Target, a type-4 uracil-DNA glycosylase: MYIPSLFDNLEEENKQKENSSKLKLSDILIEAKNCKKCKLSETRINVVFGEGPMNPDIMVIGEGPGETEDIQGLPFVGKAGQLLTKIFESVSLNRKDIYITNVVKCRPPGNRNPLPEEIEQCRPFLDAQIKILNPKIIILLGAVACKTILKNFSSITKIRGEIILQDNRYYIPMFHPSYLLRNASRSIGSPRWLTWKDIQKVKQFIEEN

Starting binder, a 70-residue minibinder: RERVPLTEEDLEFAREIAAELRRLAAEEPSPAAGRRRIQELLNFLRIMAEADKDEVGLDVLDEVEERLAQ

A model of the two together, with the target as the first chain:
């Protein structure tokens, strides 16, 4: 005999949790759009908070917005971001199913690296996104993202492609696509070759978990 | 795209890539999984070469595909 009330309660609990996450993240987004904690607020055009589903399997954390991202208010839409999208497509991952953000939400002037103070003052938004979205695995793109998140970071060349368990969350460091744009070597073992191996590990992890 | 004759160094590189792709495919639990892995690797490498506008690189990858089909 079918017992609809049991299944209805489970379905309602899942819907309530998803709606609660949307409300929490929307409150954080409003705070971020009005944020003036660091000097990046003085030069940004738009706050680039992040984009993607509210219950992602995969979350991506880059360094910060570039010029195109700042203008459009969307993460990873410039040349590096377009390459990132193609990297996902090469292993049949759909960017629409991935939540994408950066360590800092405001563009550093001249596309310089964000300063330690800017990262620290922006960090609460990133921490809230990770907690609320609760992804199965987090891709850390580039050394700045890795240094920000990982407790024991030595160098990206040593740890890229390792699936790291930290604080009950899975992370995988990967080369930033802007580094790949600047490094065109075709050699086996090159940054591009290694990036293919790393994204395959992400796909395999999701398929197994 | 414009076709450029491959140097002996480019041909040796294509042989190295083909050999490595065969090795990686052999680690898979089945021949079908191995062929899928090879194709995904080739697709990725083509995306990179296209992003660089690297016509020699694309010709090398064509050579790799021909060798893998043998």
């Amino acid at each position: 005999m079918y017992i609809p009330s049991l299944f209805d309660n489970l379905e309602e609990e899942n819907k309530q949790k998803e709606n609660s996450s949307k409300l929490k993240l929307s409150d954080i987004l409003i705070e971020a759009k009005n944020c003036k904690k660091c000097k990046l607020s003085e030069t940004r055009i738009n706050v680039v908070f992040g984009e993607g589903p509210m219950n992602p399997d995969i979350m991506v954390i880059g360094e910060g917005p570039g010029e195109t991202e700042d203008i459009q208010g969307l993460p990873f839409v410039g040349k590096a971001g377009q390459l990132l999208t193609k990297i996902f497509e090469s292993v049949s991952l759909n960017r629409k199913d991935i939540y994408i953000t950066n360590v800092v939400k405001c563009r550093p002037p001249g596309n310089r690296n964000p300063l330690p103070e800017e990262i620290e003052q922006c960090r609460p938004f990133l921490d809230a996104q990770i907690k609320i979205l609760n992804p199965k695995i987090i891709i850390l793109l580039g050394a700045v993202a890795c240094k920000t998140i990982l407790k024991n970071f030595s160098s990206i060349t040593k740890i890229r492609g390792e699936i790291i368990l930290q604080d009950n969350r899975y992370y995988i460091p990967m080369f930033h696509p802007s580094y790949l744009l600047r490094n065109a070597s075709r050699s086996i073992g090159s940054p591009r070759w290694l990036t293919w191996k790393d994204i395959q590990k992400v796909k395999q992890f999701i398929e197994e978990n | 795209r414009e076709r450029v004759p491959l140097t002996e160094e480019d041909l040796e590189f294509a042989r190295e890539i083909a050999a490595e792709l065969r090795r990686l495919a052999a680690e898979e639990p089945s021949p079908a999984a191995g062929r899928r892995r090879i194709q995904e690797l080739l697709n990725f490498l083509r995306i990179m070469a296209e992003a660089d506008k690297d016509e020699v690189g694309l010709d090398v990858l064509d050579e790799v595909e021909e060798r893998l089909a043998q």

The site on the target takes in the helical residues L83, K86, I87, S90 and V91, with S92 in a loop. It continues through helical L180 and L181, loop residues A184, R186 and I188, and a helical stretch bearing R192, W193, T195, W196, K197, Q200, K203 and E207. All structures and outcomes here are computed predictions, untested by experiment.

Each round makes one or more substitutions in the template, meaning the best design up to that point. The first template is the starting binder, which has no reliable placement on the target.

## Round 1: L41->R

L41->R puts a long, positively charged side chain in place of a leucine in the binder's second helix, where no target contacts can be assigned. The variant is predicted to be a weaker binder than the template. Its placement is also uncertain, so contacts cannot explain the drop, and L41 stays.

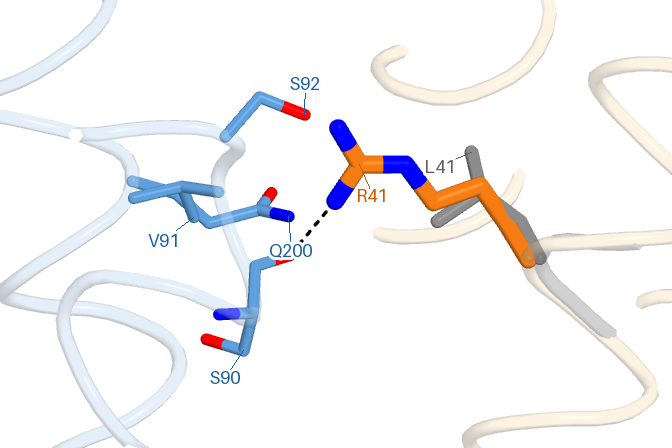
L41->R near target S90, V91, S92 and Q200, with the old binder laid onto the new pose, the old side chain gray, the new one orange and target residues blue. Each close-up shows one of several predicted models, with close polar atoms joined by dashes; the text counts only contacts that most of the models share.

## Round 2: R37->Y

R37, also in the second helix, has no known partner on the target. With R37->Y, the binder is predicted to end up binding about as well as before. Trading the charge for an aromatic ring does not settle the pose, and the template keeps R37.

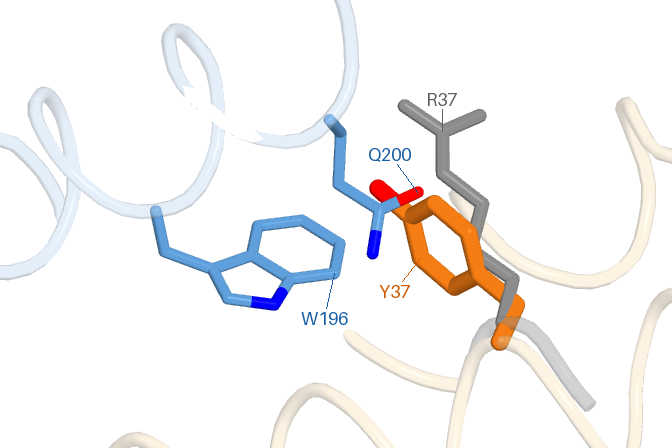
R37->Y with target W196 and Q200.

## Round 3: F13->I and E40->Q

F13->I removes a ring from the binder's first helix, and E40->Q removes a negative charge from the second. Neither original residue has assignable contacts. With both substitutions, predicted binding holds steady. The pose remains unresolved, and neither is adopted.

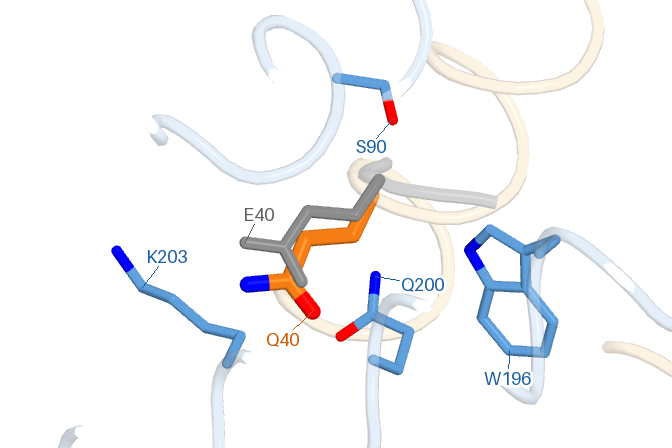
E40->Q with target S90, W196, Q200 and K203.

## Round 4: F44->E and I47->A

F44->E and I47->A turn two hydrophobic residues of the second helix, both without known partners, into an acid and a small side chain. Predicted binding suffers, and the pair is dropped. The variant has no dependable pose. Lost nonpolar surface could be the cause, but the two effects cannot be separated.

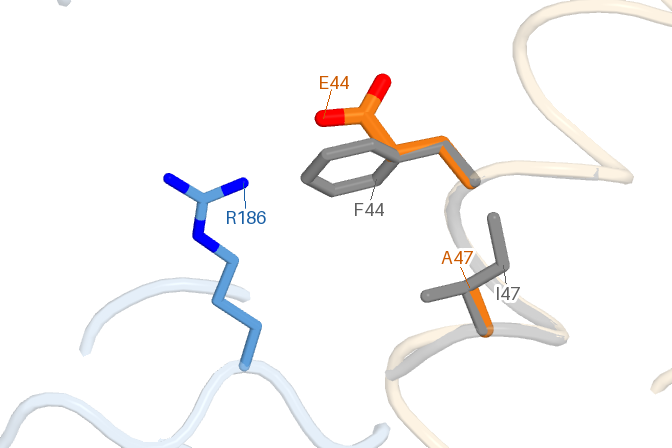
F44->E and I47->A near target R186, with the old binder laid onto the new pose.

## Round 5: D52->Y and G57->E

D52->Y replaces an acid in the second helix with an aromatic residue, while G57->E adds an acid to the third. What D52 and G57 touch is unknown. This binder is predicted to underperform the template. No trustworthy interface emerges to say why, and both substitutions are discarded.

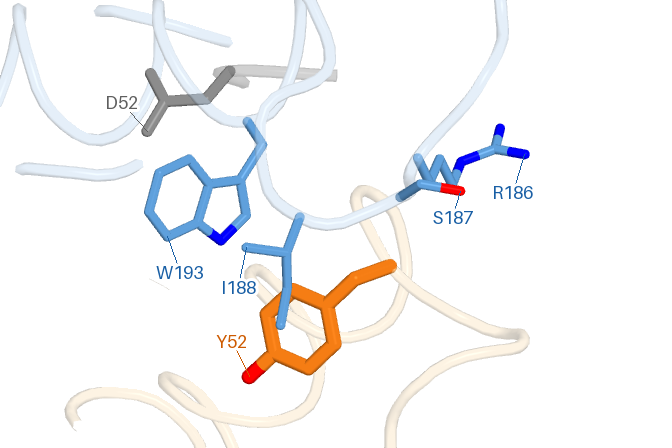
D52->Y near target R186, S187, I188 and W193, with the old binder laid onto the new pose.

## Round 6: L41->I and D54->L

L41->I moves the side chain's branch closer to the backbone, and D54->L makes a charged loop residue hydrophobic. Neither starting residue has established contacts. The resulting variant is the weaker binder by prediction. It too lacks a settled pose, leaving the cause open and the template unchanged.

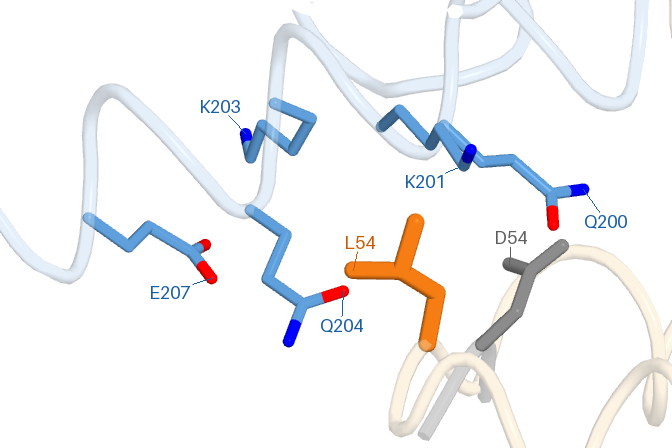
D54->L near target Q200, K201, K203, Q204 and E207, with the old binder laid onto the new pose.

## Round 7: V56->L

V56->L lengthens a hydrophobic side chain in the third helix that has no identified target partner. The binder ends up with worse predicted binding. There are no reliable contacts to account for this, and V56 is retained.

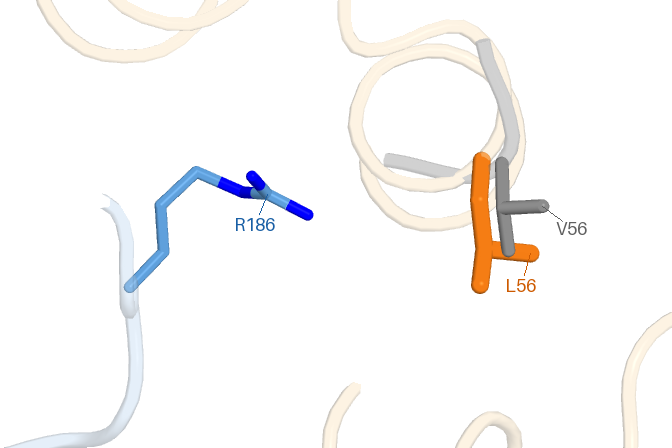
V56->L with target R186.

## Round 8: F44->M

F44->M exchanges a rigid ring, whose partners are undetermined, for a flexible nonpolar chain. With methionine, predicted binding weakens, and F44 stays. The pose is still uncertain, but this result and round 4 together suggest that the ring supplies a size or shape that the replacements lack.

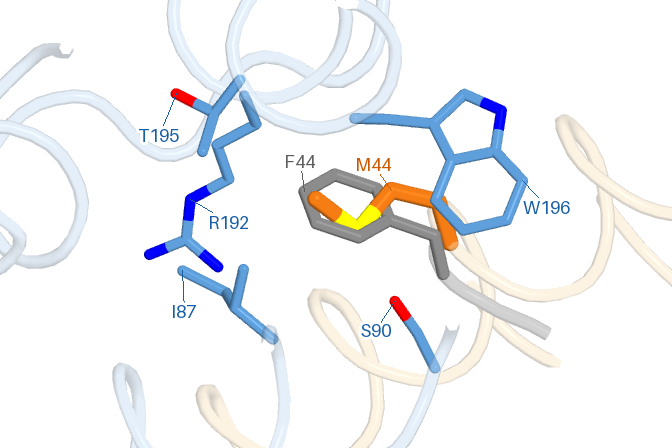
F44->M with target I87, S90, R192, T195 and W196.

## Round 9: E16->P, L41->M and M48->E

E16->P puts proline in the first helix, while L41->M and M48->E alter hydrophobic residues in the second. None of these positions has assignable contacts. Binding is predicted to suffer, so the set is dropped. Proline tends to disrupt helices and glutamate is costly to bury, but with no firm pose the loss cannot be traced to any one substitution.

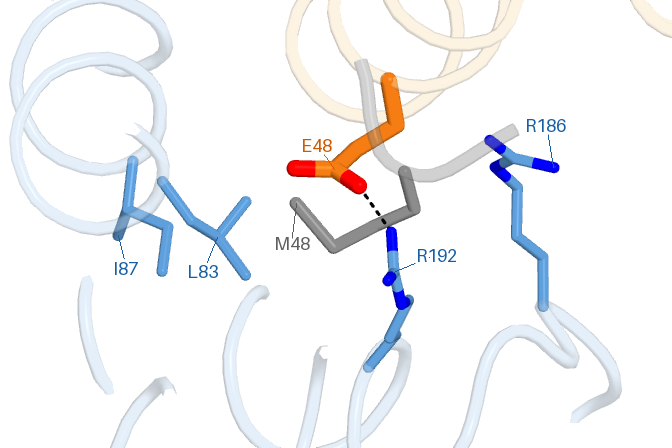
M48->E with target L83, I87, R186 and R192.

## Round 10: E40->D

E40->D keeps the negative charge on a shorter side chain, at a position with no known contacts. The variant matches the template in predicted binding. Its placement is just as unclear, so the tie says little about the ideal length here, and E40 remains.

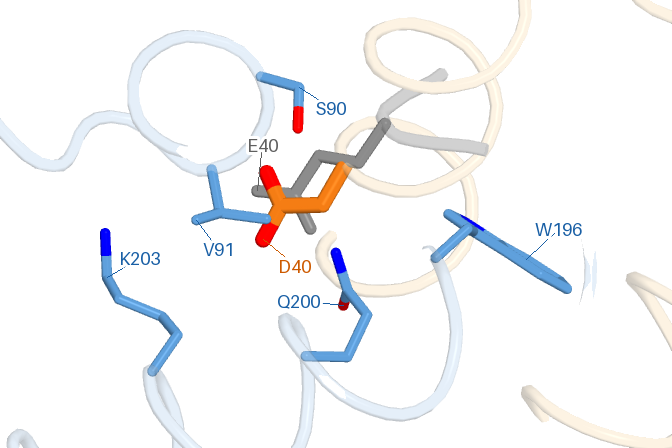
E40->D with target S90, V91, W196, Q200 and K203.

## Round 11: L41->V

L41->V shrinks the leucine, whose partners are still undefined, to a smaller branched residue. This variant is predicted to bind the target more weakly and is not kept. Valine offers less surface and suits helices less well, though there is no dependable pose to support either explanation.

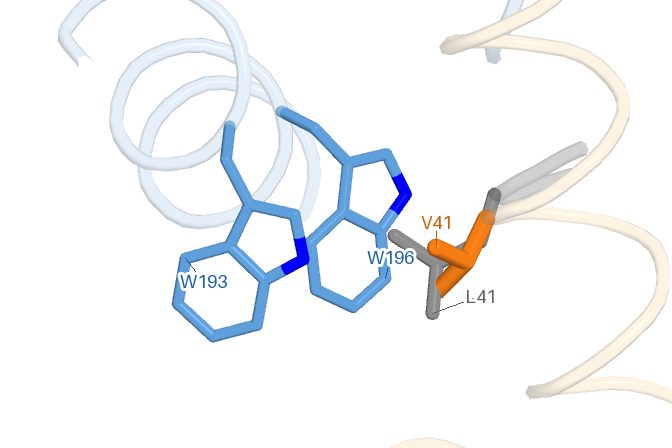
L41->V with target W193 and W196.

## Round 12: E28->N and L41->F

E28->N neutralizes a loop residue of the binder, and L41->F places an aromatic ring in the second helix. Neither old residue has assignable contacts. The binder ends up with far better predicted binding and becomes the template.

There is now a defined pose, in which F41 rests against target W193 and W196, while N28 makes no lasting contact. A broad, flat ring plausibly fits these tryptophans better than leucine or the arginine, isoleucine, methionine and valine tried earlier. That points to F41, although no variant separates it from N28.

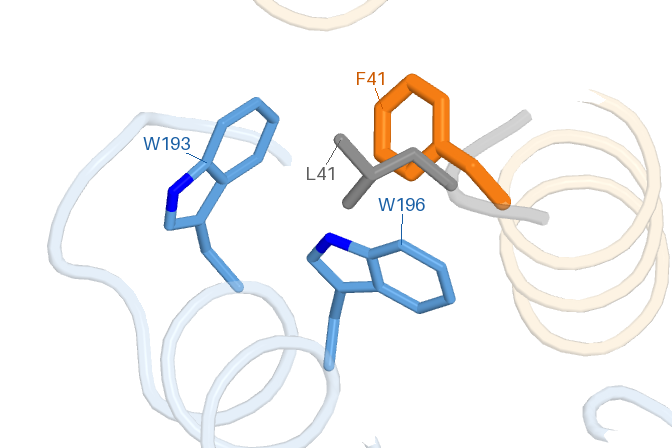
L41->F with target W193 and W196.

## Round 13: I47->V

I47, in the binder's second helix, lies against target K86 and S90, and I47->V trims it by one carbon. With valine, predicted binding improves, and the variant becomes the template.

V47 keeps the contact with K86 but no longer reaches S90. Losing a contact does not by itself explain a gain. One possibility is that the shorter side chain lets the helix sit more comfortably while still covering the nonpolar stem of the lysine.

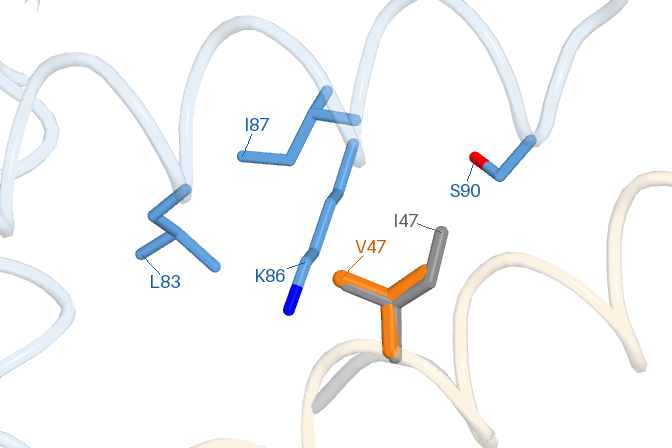
I47->V with target L83, K86, I87 and S90.

## Round 14: E40->K and N43->D

E40->K reverses the charge of a residue that packs against target V91 and W196, hydrogen-bonds to Q200 and forms a salt bridge with K203. N43->D adds a charge to a residue touching target S90. Predicted binding suffers badly, and the template stands.

The variant loses its defined pose. K40 would probably repel K203, and D43 may be costly to shield from water against S90. Either or both could be responsible.

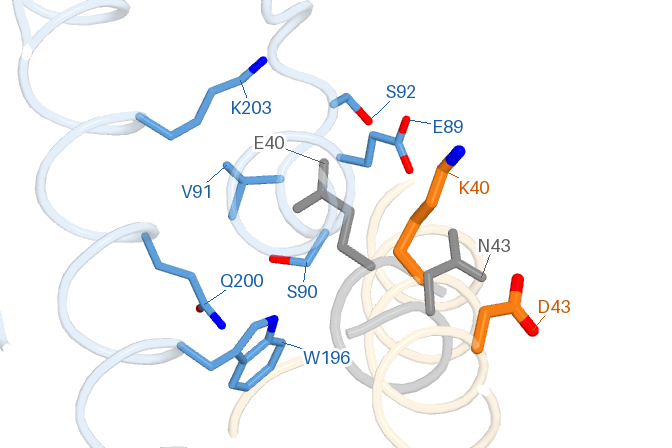
E40->K and N43->D with target E89, S90, V91, S92, W196, Q200 and K203.

## Round 15: R23->E

R23, in the binder's first helix, sits close to target K197, another positive charge. The binder carrying R23->E is predicted to bind about as well as the template.

E23 forms a salt bridge with K197, while binder M48 loses its packing against target L83. The two changes may offset each other, or the new ion pair may be worth little in competition with water. R23 is kept.

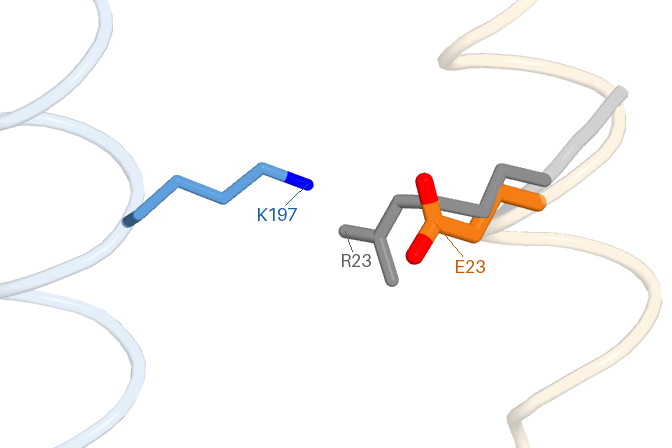
R23->E with target K197.

## Round 16: D52->N

D52, in the binder's second helix, touches target A184 and forms a salt bridge with R192. D52->N removes the charge while preserving the shape. The variant is predicted to be neither stronger nor weaker.

N52 still touches A184 and hydrogen-bonds to R192 and the backbone of target L181. Elsewhere, binder A51 gains contact with L83, but the hydrogen bonds from E40 to Q200 and from the M48 backbone to R192 disappear. The gains and losses seem to balance, and the template keeps D52.

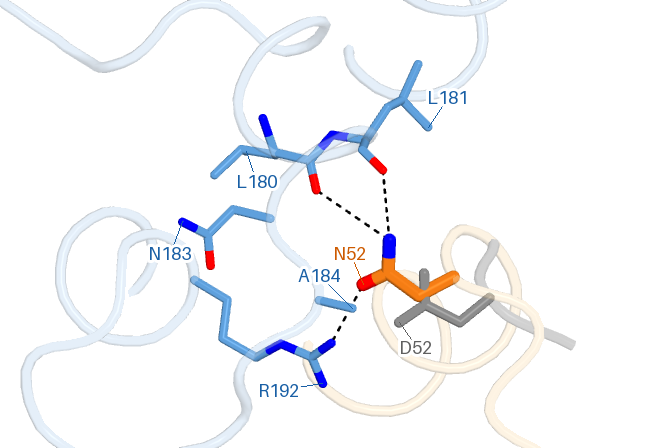
D52->N with target L180, L181, N183, A184 and R192.

## Round 17: E16->K and V47->M

E16->K reverses the charge of a residue that lies against target S187 and I188 and hydrogen-bonds to the I188 backbone. V47->M lengthens the residue touching target K86. The binder ends up binding far worse in the prediction, and neither substitution is kept.

The pose becomes unreliable again. K16 would bring positive charge to an already basic region, and M47 may crowd a spot where valine does better than isoleucine. Their shares of the loss are unknown.

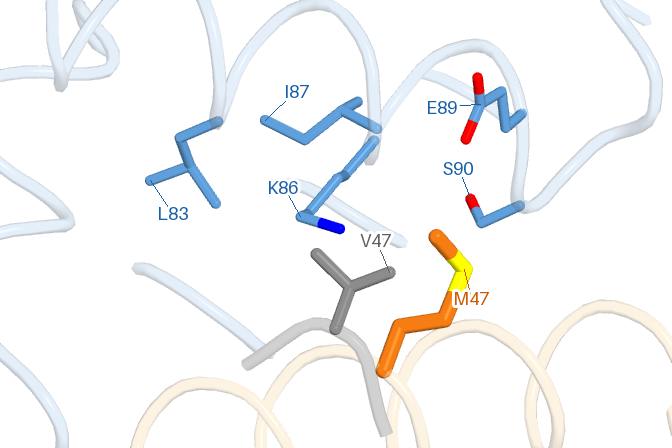
V47->M with target L83, K86, I87, E89 and S90.

## Round 18: E16->D, L21->I and V60->I

E16->D shortens the acid that contacts target S187 and I188. L21->I in the first helix and V60->I in the third change residues with no consistent target contact. With the three together, predicted binding improves, and all are carried forward.

D16 packs against I188 and W193, giving up the S187 contact and the backbone hydrogen bond. Binder R37 and E40 also lose their hydrogen bonds to Q200. I21 and I60 make no steady contact with the target. The shorter acid may fit better beside W193, or the isoleucines may adjust the binder's own packing, but no substitution can be credited alone.

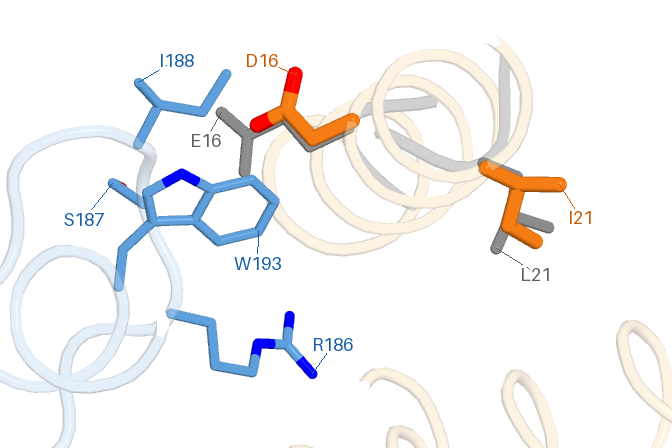
E16->D and L21->I with target R186, S187, I188 and W193.

## The resulting design

The best design overall comes from round 18 and carries E16->D, L21->I, E28->N, L41->F, I47->V and V60->I. It has a confidently modelled interface and is predicted to bind far better than the starting binder.

Final sequence: RERVPLTEEDLEFARDIAAEIRRLAAENPSPAAGRRRIQEFLNFLRVMAEADKDEVGLDILDEVEERLAQ

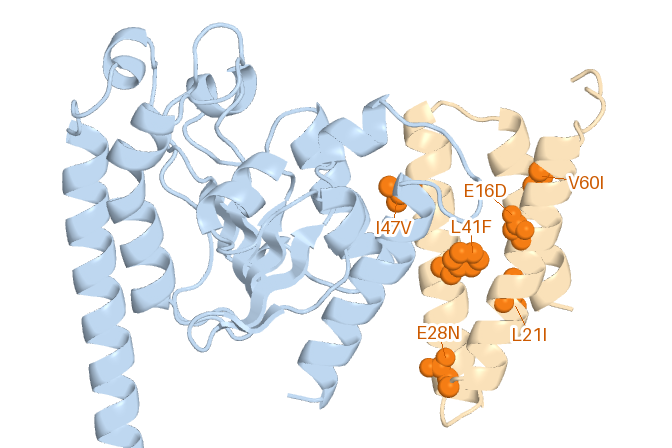
The whole final complex, with the target pale blue, the binder pale orange and the side chains that differ from the start as orange spheres.

## What the predictions favor

The predictions favor an aromatic center on the binder's second helix. F41 meets target W193 and W196, and F44 lies against I87, R192, T195 and W196. Binder M48 adds nonpolar contact with I87 and R192, while E20 and L24 cover the tryptophans from the first helix. At position 47, beside target K86, compact valine is preferred to isoleucine.

Around this center, the modelled interface pairs binder acids with the target's basic residues: E40 with K203, E20 with K197, D52 with R192, and D10 and D54 with R186. Binder R37 supplies the opposite charge for target E207. Not every pairing is decisive, since neutral asparagine serves about as well at 52 and an added salt bridge at 23 brings no predicted gain. Position 16 accommodates a short acid against I188 and W193.

The predictions argue against nonaromatic residues at 41 and 44. They also advise caution with lysine at 16 or 40, aspartate at 43 and methionine at 47, although each of these is tried only alongside another substitution.